Scientist: The target is a bacterial peptidyl-prolyl cis-trans isomerase: MKIAKNTVVTVHYKLSDAQNNMLEDGQEPIVYLHGGYDDTLPALEKALDGQDIGYKTMIQVEPEDAFGEYDSALLKIEQRELFPEALEIGMQFEGIPDNADPADEPAIYVVTDIADGKVILDGNHPLAGIALRFELTVTDVRAATEKEIEQGHVNDIDDQDDDESGNDHFRSIVLH

The starting design is a 78-residue minibinder: RRYLRRLRRRRRRREHIPFYDERGRLLYELIITFYLNVGDIEFHLYGPGPFRPYFRAPYSEEAYDKYYNEILRIIGAQ

This is the structural model for those sequences.
């Protein structure tokens, strides 16, 4: 079956930067609904459209088509006392950026420096400003189900076994 | 190791761990999310202050224990 609109594609990948430094060590495949549903990167869809199982290619995706350009406006300087005592460079925090549209998702900030009673945080995606090289290998193509087409994404394996609120686990702890 | 940002929908299961003081007041809530399709684990700590400690890593017993203990250290339980 050729990759076309309303097919579900399984593609194995290796991810590197433009200098071929490996960024991700190639583990789980990408499984996505093909056909402009935004279930994967548009650049991956463009590269795989019309191809068959066993197709292998390498593509380079520029930042604007991947995780965005680096934005220095996402750097924050905050007072040290806003953070836990056990603070280290590389720790991450979820927060809402100043002047953010309320409809936006909260940003994840990474601590890049701790000095002089201040903490420097970077809200950029780790791969912002980086061109990405994908080595792709198509290993499966199947027809999407009516449910997958209606919802605009693949059915997850655990969706059939998942219970929404009923599978949440609660355990209380009292601090002394 | 680099963590991918969310461009893909995730299948998930959660643990909810509220922390109370001895008087029954809620101090913190830890949400541990298991992303079953990609094998990731994610920790969100809700509490006082504008920033919430956040961890995400490939799931392993070592990663779970490491970040759970980091949370306990952050809230002063260790």
């Amino acid at each position: 079956m050729k990759i076309a609109k309303n097919t579900v594609v399984t593609v194995h990948y290796k991810l590197s930067d433009a200098q071929n430094n490996m960024l991700e060590d190639g583990q789980e495949p990408i499984v996505y609904l093909h056909g402009g549903y935004d279930d994967t990167l548009p650049a991956l869809e463009k590269a795989l459209d019309g191809q068959d199982i066993g197709y292998k290619t390498m593509i380079q995706v520029e930042p604007e088509d991947a995780f965005g350009e680096y934005d220095s406006a996402l750097l924050k300087i905050e007072q040290r006392e806003l953070f836990p005592e056990a603070l280290e460079i590389g720790m991450q925090f979820e927060g809402i950026p100043d002047n953010a549209d309320p409809a936006d998702e909260p940003a994840i900030y990474v601590v890049t420096d701790i000095a002089d009673g201040k903490v420097i945080l970077d809200g950029n995606h780790p791969l912002a400003g980086i061109a990405l090289r994908f080595e792709l290998t198509v290993t499966d193509v199947r027809a999407a189900t009516e449910k997958e087409i209606e919802q605009g994404h693949v059915n997850d394996i655990d969706d059939q076994d998942d219970d929404e609120s009923g599978n949440d686990h609660f355990r209380s702890i009292v601090l002394h | 190791r680099r963590y991918l940002r969310r461009l893909r929908r995730r299948r998930r299961r959660r643990e909810h761990i509220p922390f109370y003081d001895e008087r029954g007041r809620l101090l913190y809530e830890l949400i541990i999310t298991f992303y079953l399709n990609v094998g990731d684990i994610e920790f969100h700590l809700y509490g006082p202050g504008p920033f919430r400690p956040y961890f995400r890593a490939p799931y392993s017993e070592e990663a779970y224990d490491k970040y759970y203990n980091e949370i306990l250290r952050i809230i002063g339980a260790q």

What is the site like?

Colleague: It spans target strands around F93 and R171, plus loops bearing both hydrophobic and acidic residues. The starting binder has no reliable placement on it. All the structures and binding effects here come from computation rather than measurement. Each mutant is compared with the incumbent, the best design so far.

Scientist: Would you keep the binder mutation P53->A or drop it?

Colleague: Drop it; predicted binding suffers. Alanine removes proline's backbone constraint in the binder's fourth strand. Neither version docks convincingly, so contacts can't explain the loss.

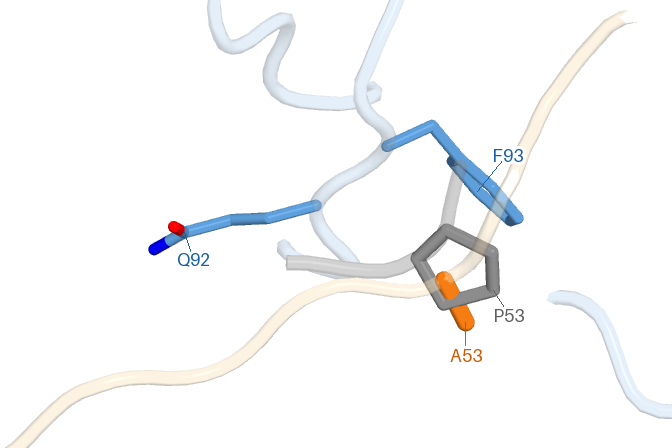
P53->A near target Q92 and F93, with the old side chain gray, the new one orange and target residues blue. Throughout, dashed lines are the polar contacts of just the one model drawn; only those that persist from model to model count as bonds in the text.

Scientist: Does binding survive R8->K, I17->M and E22->D together?

Colleague: The prediction is about the same, so the incumbent stays. These mutations, in the first helix, first strand and a loop respectively, preserve charge or hydrophobicity, and the binder's placement remains uncertain.

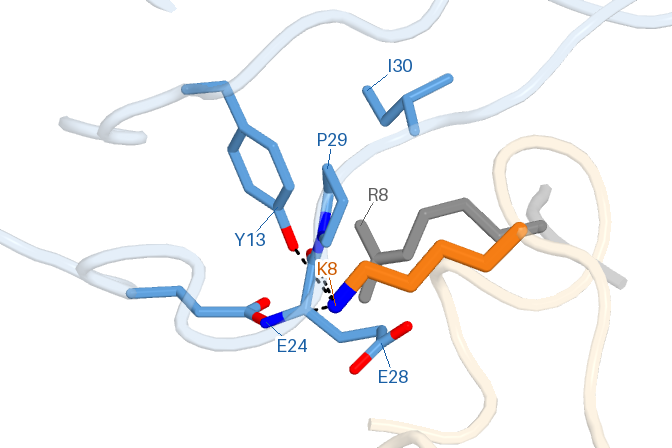
R8->K near target Y13, E24 and E28, with the old binder laid onto the new pose.

Scientist: Quick sanity check on H44->R: gain, loss, or wash?

Colleague: A predicted wash. The third strand gets a longer, positive side chain, but there is still no dependable interface to interpret.

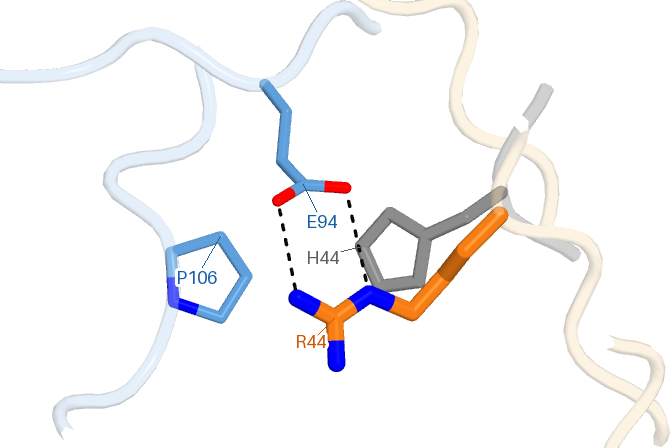
H44->R near target E94 and P106.

Scientist: Would you keep R52->S or drop it?

Colleague: Keep it; predicted binding improves greatly, making this the incumbent. The binder now has a defined pose, with S52 in its fourth strand hydrogen-bonding to target E94, backbone to backbone. That bond needs no particular side chain, so I infer that arginine's bulk or charge hinders the pairing of the strands.

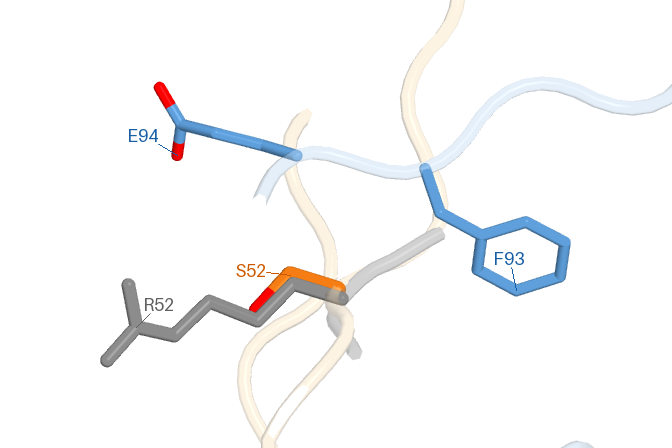
R52->S beside target F93 and E94.

Scientist: Does binding survive Y3->R, H16->F and Y54->F intact?

Colleague: No, it weakens sharply in the model, and the pose becomes unreliable. In the incumbent, Y3 in the first helix rests against target L23 and L127, with a backbone hydrogen bond to E24. H16 in the first strand hydrogen-bonds to target D168, lies against F170, and pairs with the backbone of H169 and R171. Y54 in the fourth strand pairs with target Q92 and contacts F93 and I108. Three patches change at once, so no single mutation can be blamed.

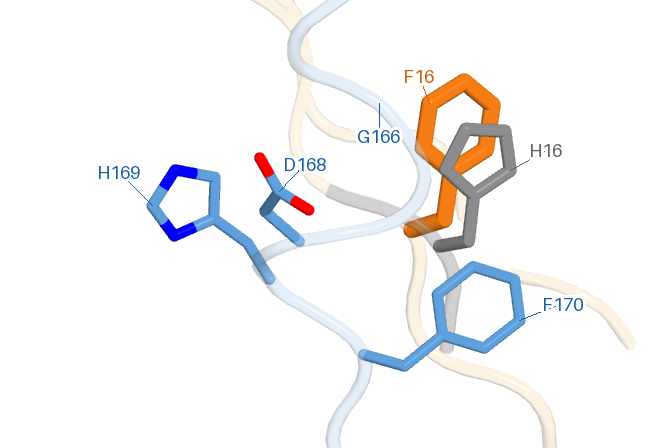
H16->F near target D168, H169 and F170.

Scientist: R9->L, E15->Y and F51->E: gain, loss, or wash?

Colleague: A large predicted loss, again with no settled pose. Binder loop residue R9 has no lasting contact to lose, but E15 in the first strand forms a salt bridge with target R171. F51, in a binder loop, nestles among target E78, F83, F93, G95 and L121. A carboxylate probably suits that largely hydrophobic pocket poorly, especially beside E78, though losing the salt bridge may matter too.

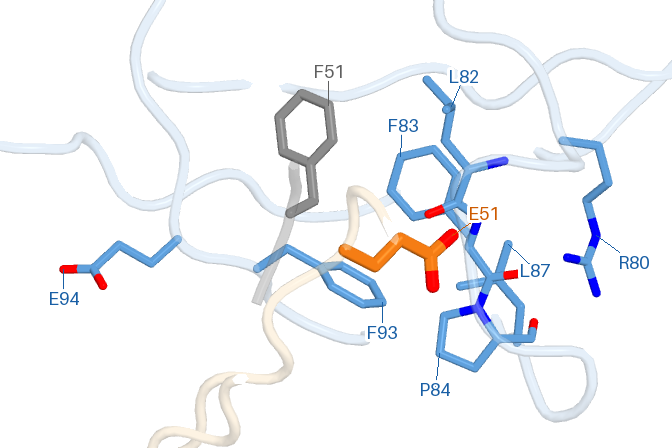
F51->E near target L82, F83 and F93, with the mutant laid onto the earlier design's pose.

Scientist: Keep or drop F51->W?

Colleague: Keep it; computed binding improves, and the incumbent now carries S52 and W51. Tryptophan retains phenylalanine's contacts and also reaches target L82, E94, I96, P97 and Y109. It adds a hydrogen bond to target E78 as well. The larger ring probably fills the pocket better, while offering an NH donor that phenylalanine's ring lacks.

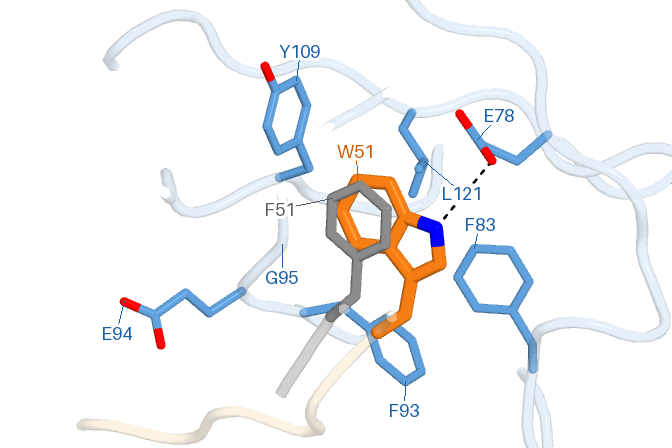
F51->W among target E78, F83, F93, Y109 and L121.

Scientist: Does binding survive R12->P intact?

Colleague: Yes, intact by prediction, but no better, so the incumbent stands. Either residue, in the first strand, only grazes target N167. Nearby, binder R10 gains a hydrogen bond to the backbone of target D158, and binder R14 pairs with the backbone of N167, without evident benefit.

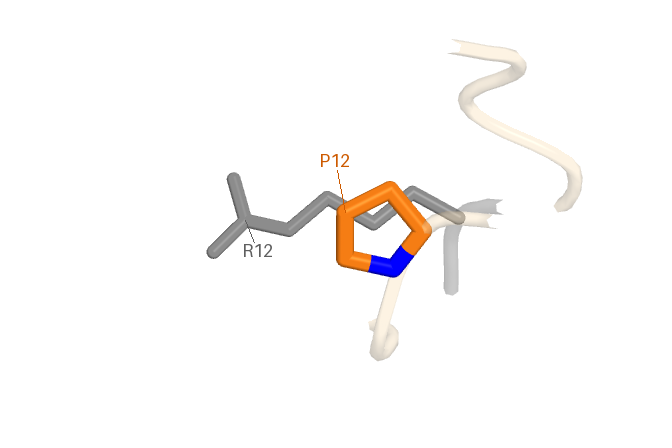
R12->P, with no target residue close enough to draw.

Scientist: Quick check on Y3->R alone: gain, loss, or wash?

Colleague: A wash in the model. The first helix loses tyrosine's contact with target L127, and arginine finds no regular partner, while binder R11 picks up target D158. This incumbent seems not to depend on that ring.

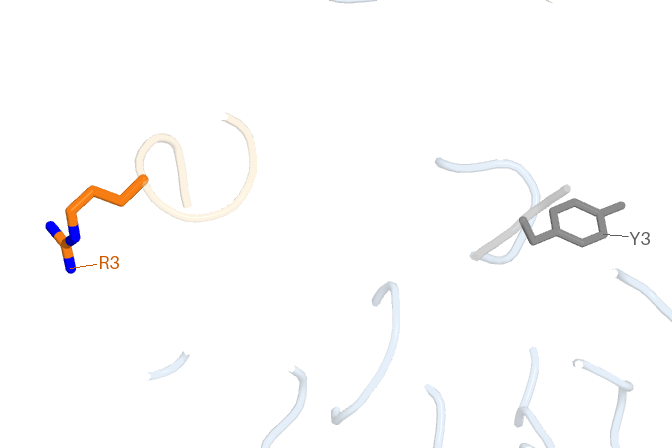
Y3->R, with the old binder laid onto the new pose and no target residue near enough to draw.

Scientist: Would you keep Y3->Q?

Colleague: Either way; expected binding doesn't shift, so Y3 stays. Neutral glutamine gives up target L127 just as charged arginine does, which again suggests that the contact contributes little.

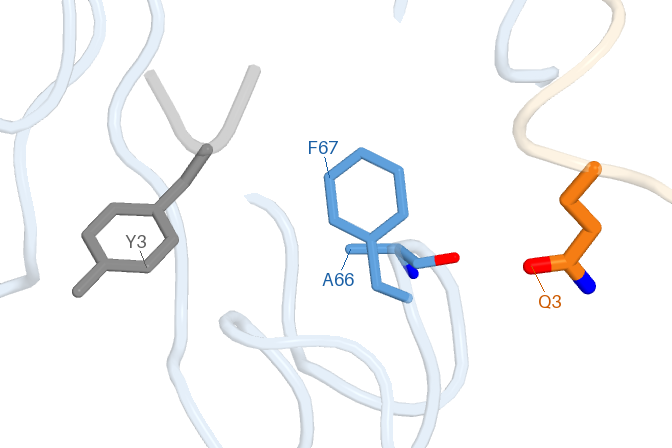
Y3->Q near target A66 and F67, with the old binder laid onto the new pose.

Scientist: Does binding survive R9->W, H16->Y and P53->V?

Colleague: Yes, it is predicted to hold level, and none is carried forward. W9 loses arginine's faint contact with target D158. Y16 keeps target F170 and the backbone pairing with R171, but gives up D168 and the pairing with H169. V53 sits against target F93, as proline does. Two gains may compensate: binder E15 forms a salt bridge with target R171, and binder S52 adds a hydrogen bond to the backbone of target E94.

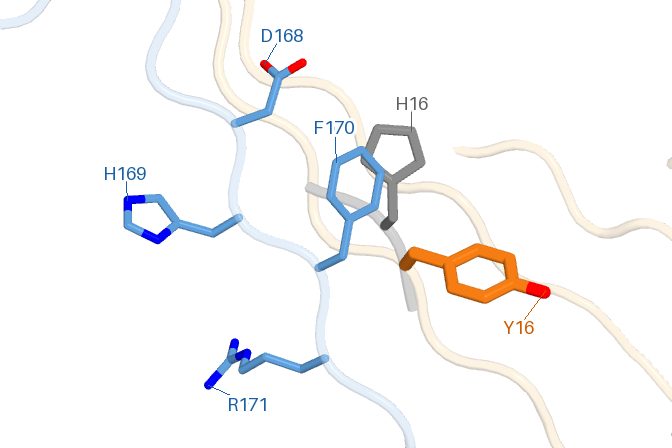
H16->Y beside target D168, H169, F170 and R171.

Scientist: Y68->F: gain, loss, or wash?

Colleague: A computed wash. Tyrosine in the second helix just brushes target R171 and I173. Without the hydroxyl, the ring settles against R171, but that isn't enough to displace the incumbent.

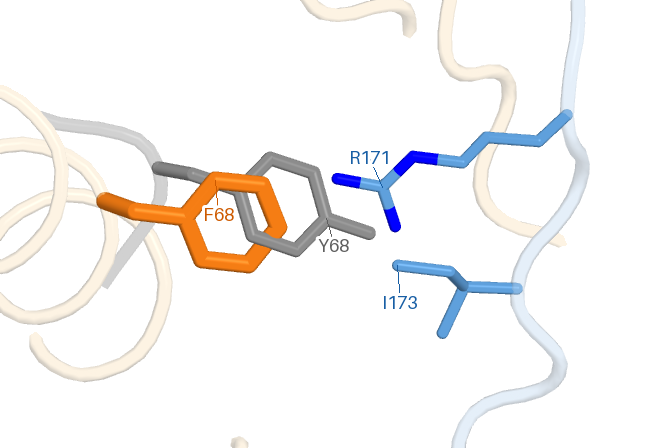
Y68->F near target R171 and I173.

Scientist: Would you keep R6->L or drop it?

Colleague: Either way; predicted binding hardly moves, and R6 stays. Arginine here in the first helix has no consistent partner, whereas leucine meets target I30 and L41. That is a sensible hydrophobic match, and the contacts don't explain why it brings no gain.

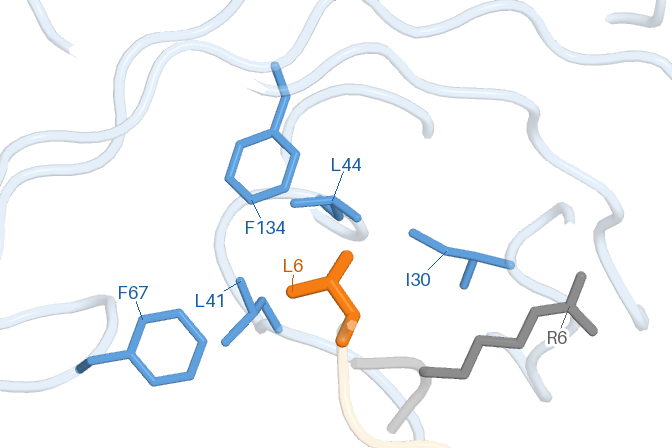
R6->L near target I30, L41 and F67, with the old binder laid onto the new pose.

Scientist: Does binding survive R1->P, R12->P and R56->E intact?

Colleague: Yes, and it is predicted to improve greatly, so all three join the incumbent. Their own contacts are slight. At the binder's N-terminus, P1 skims target L23 and E24, where arginine skims only E24. P12 trades a glancing contact with target N167 for one with S165. In the fourth strand, neither R56 nor E56 holds on to the target.

Scientist: Then what changes at the interface?

Colleague: Binder R5 and R10 gain salt bridges with target E28 and D39 respectively, and binder L7 meets target F67, while binder R13 leaves target H169. Perhaps the prolines restrict the backbone usefully, or shedding positive charge eases repulsion within this arginine-rich binder. R12->P alone is neutral, but that doesn't settle which mutation matters in combination.

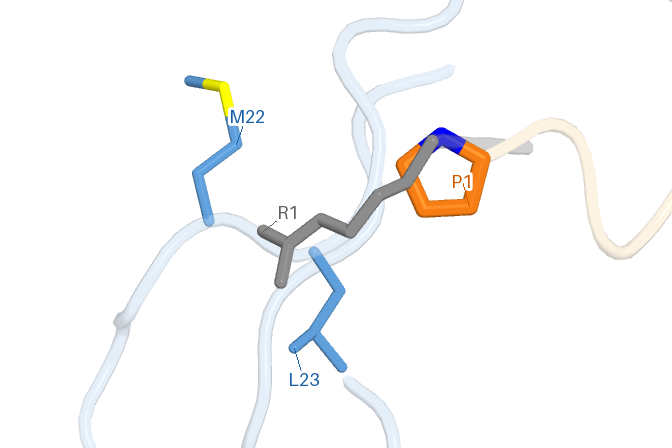
R1->P near target M22 and L23.

Scientist: Quick sanity check on R6->V: gain, loss, or wash?

Colleague: A wash, as modelled. R6 now lightly touches target P126, and the shorter valine makes no persistent contact. As with leucine, a hydrophobic side chain here offers no apparent advantage.

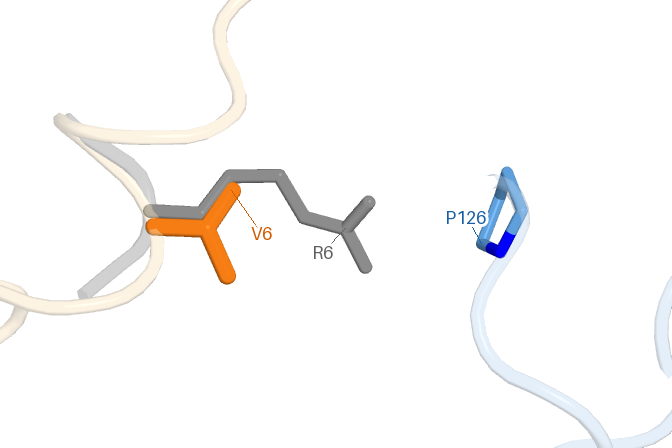
R6->V near target P126.

Scientist: Keep or drop S52->T?

Colleague: Either way; computed binding stays level, so serine remains. Threonine preserves the backbone bond to target E94 and adds packing against it, while binder Y46 loses its hydrogen bond to E94. Both small hydroxyl-bearing residues seem to allow the strand pairing.

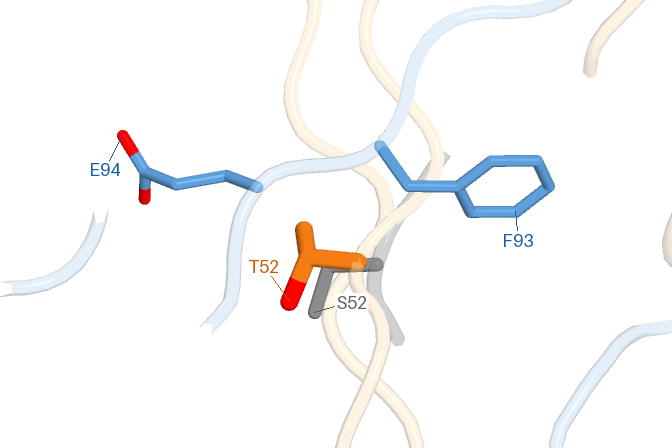
S52->T beside target F93 and E94.

Scientist: Does binding survive Y54->F alone?

Colleague: Yes, intact in the prediction, and the incumbent is unchanged. Phenylalanine keeps the backbone bond to target Q92 and the packing against Q92 and I108, so the hydroxyl looks dispensable. Binder R11 and R13 also gain contacts with target D162 and N167. Since Y3->R is tolerated too, suspicion for their shared loss falls on H16->F. But it is never isolated, and these single mutations sit in later incumbents that may be more forgiving.

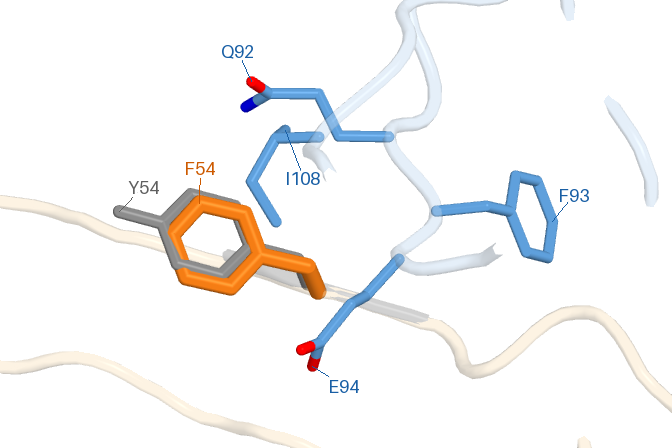
Y54->F near target Q92, F93 and I108.

Scientist: Which design ranks best overall?

Colleague: The one with R1->P, R12->P, F51->W, R52->S and R56->E, which has a confidently modelled interface and is predicted to bind far better than the start: PRYLRRLRRRRPRREHIPFYDERGRLLYELIITFYLNVGDIEFHLYGPGPWSPYFEAPYSEEAYDKYYNEILRIIGAQ

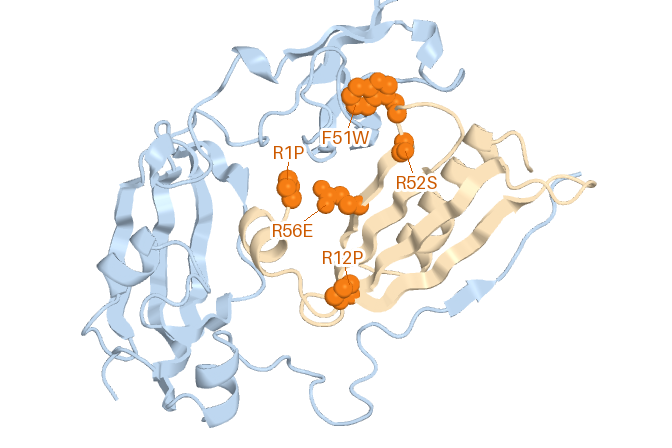
The final complex, with the target pale blue, the binder pale orange and side chains that differ from the start as orange spheres.

Scientist: So what does this target want from a binder?

Colleague: The predictions favor backbone pairing in two places: binder S52 and Y54 along target E94 and Q92, and binder R14, H16, P18 and Y20 along target H169 to L175. They favor a large aromatic at binder position 51, tryptophan over phenylalanine, in the pocket by target F83 and F93, followed by a small serine or threonine. Position 54 accepts tyrosine or phenylalanine. In the best model, binder L4 and L7 cover hydrophobic surface while nearby arginines meet target E28, D39, D156 and D159. Binder positions 3 and 6 tolerate change.

The predictions argue against arginine at binder position 52 and, in the starting design, alanine at 53. Less certainly, because these come in combinations, they argue against glutamate at 51, phenylalanine at 16 and giving up E15.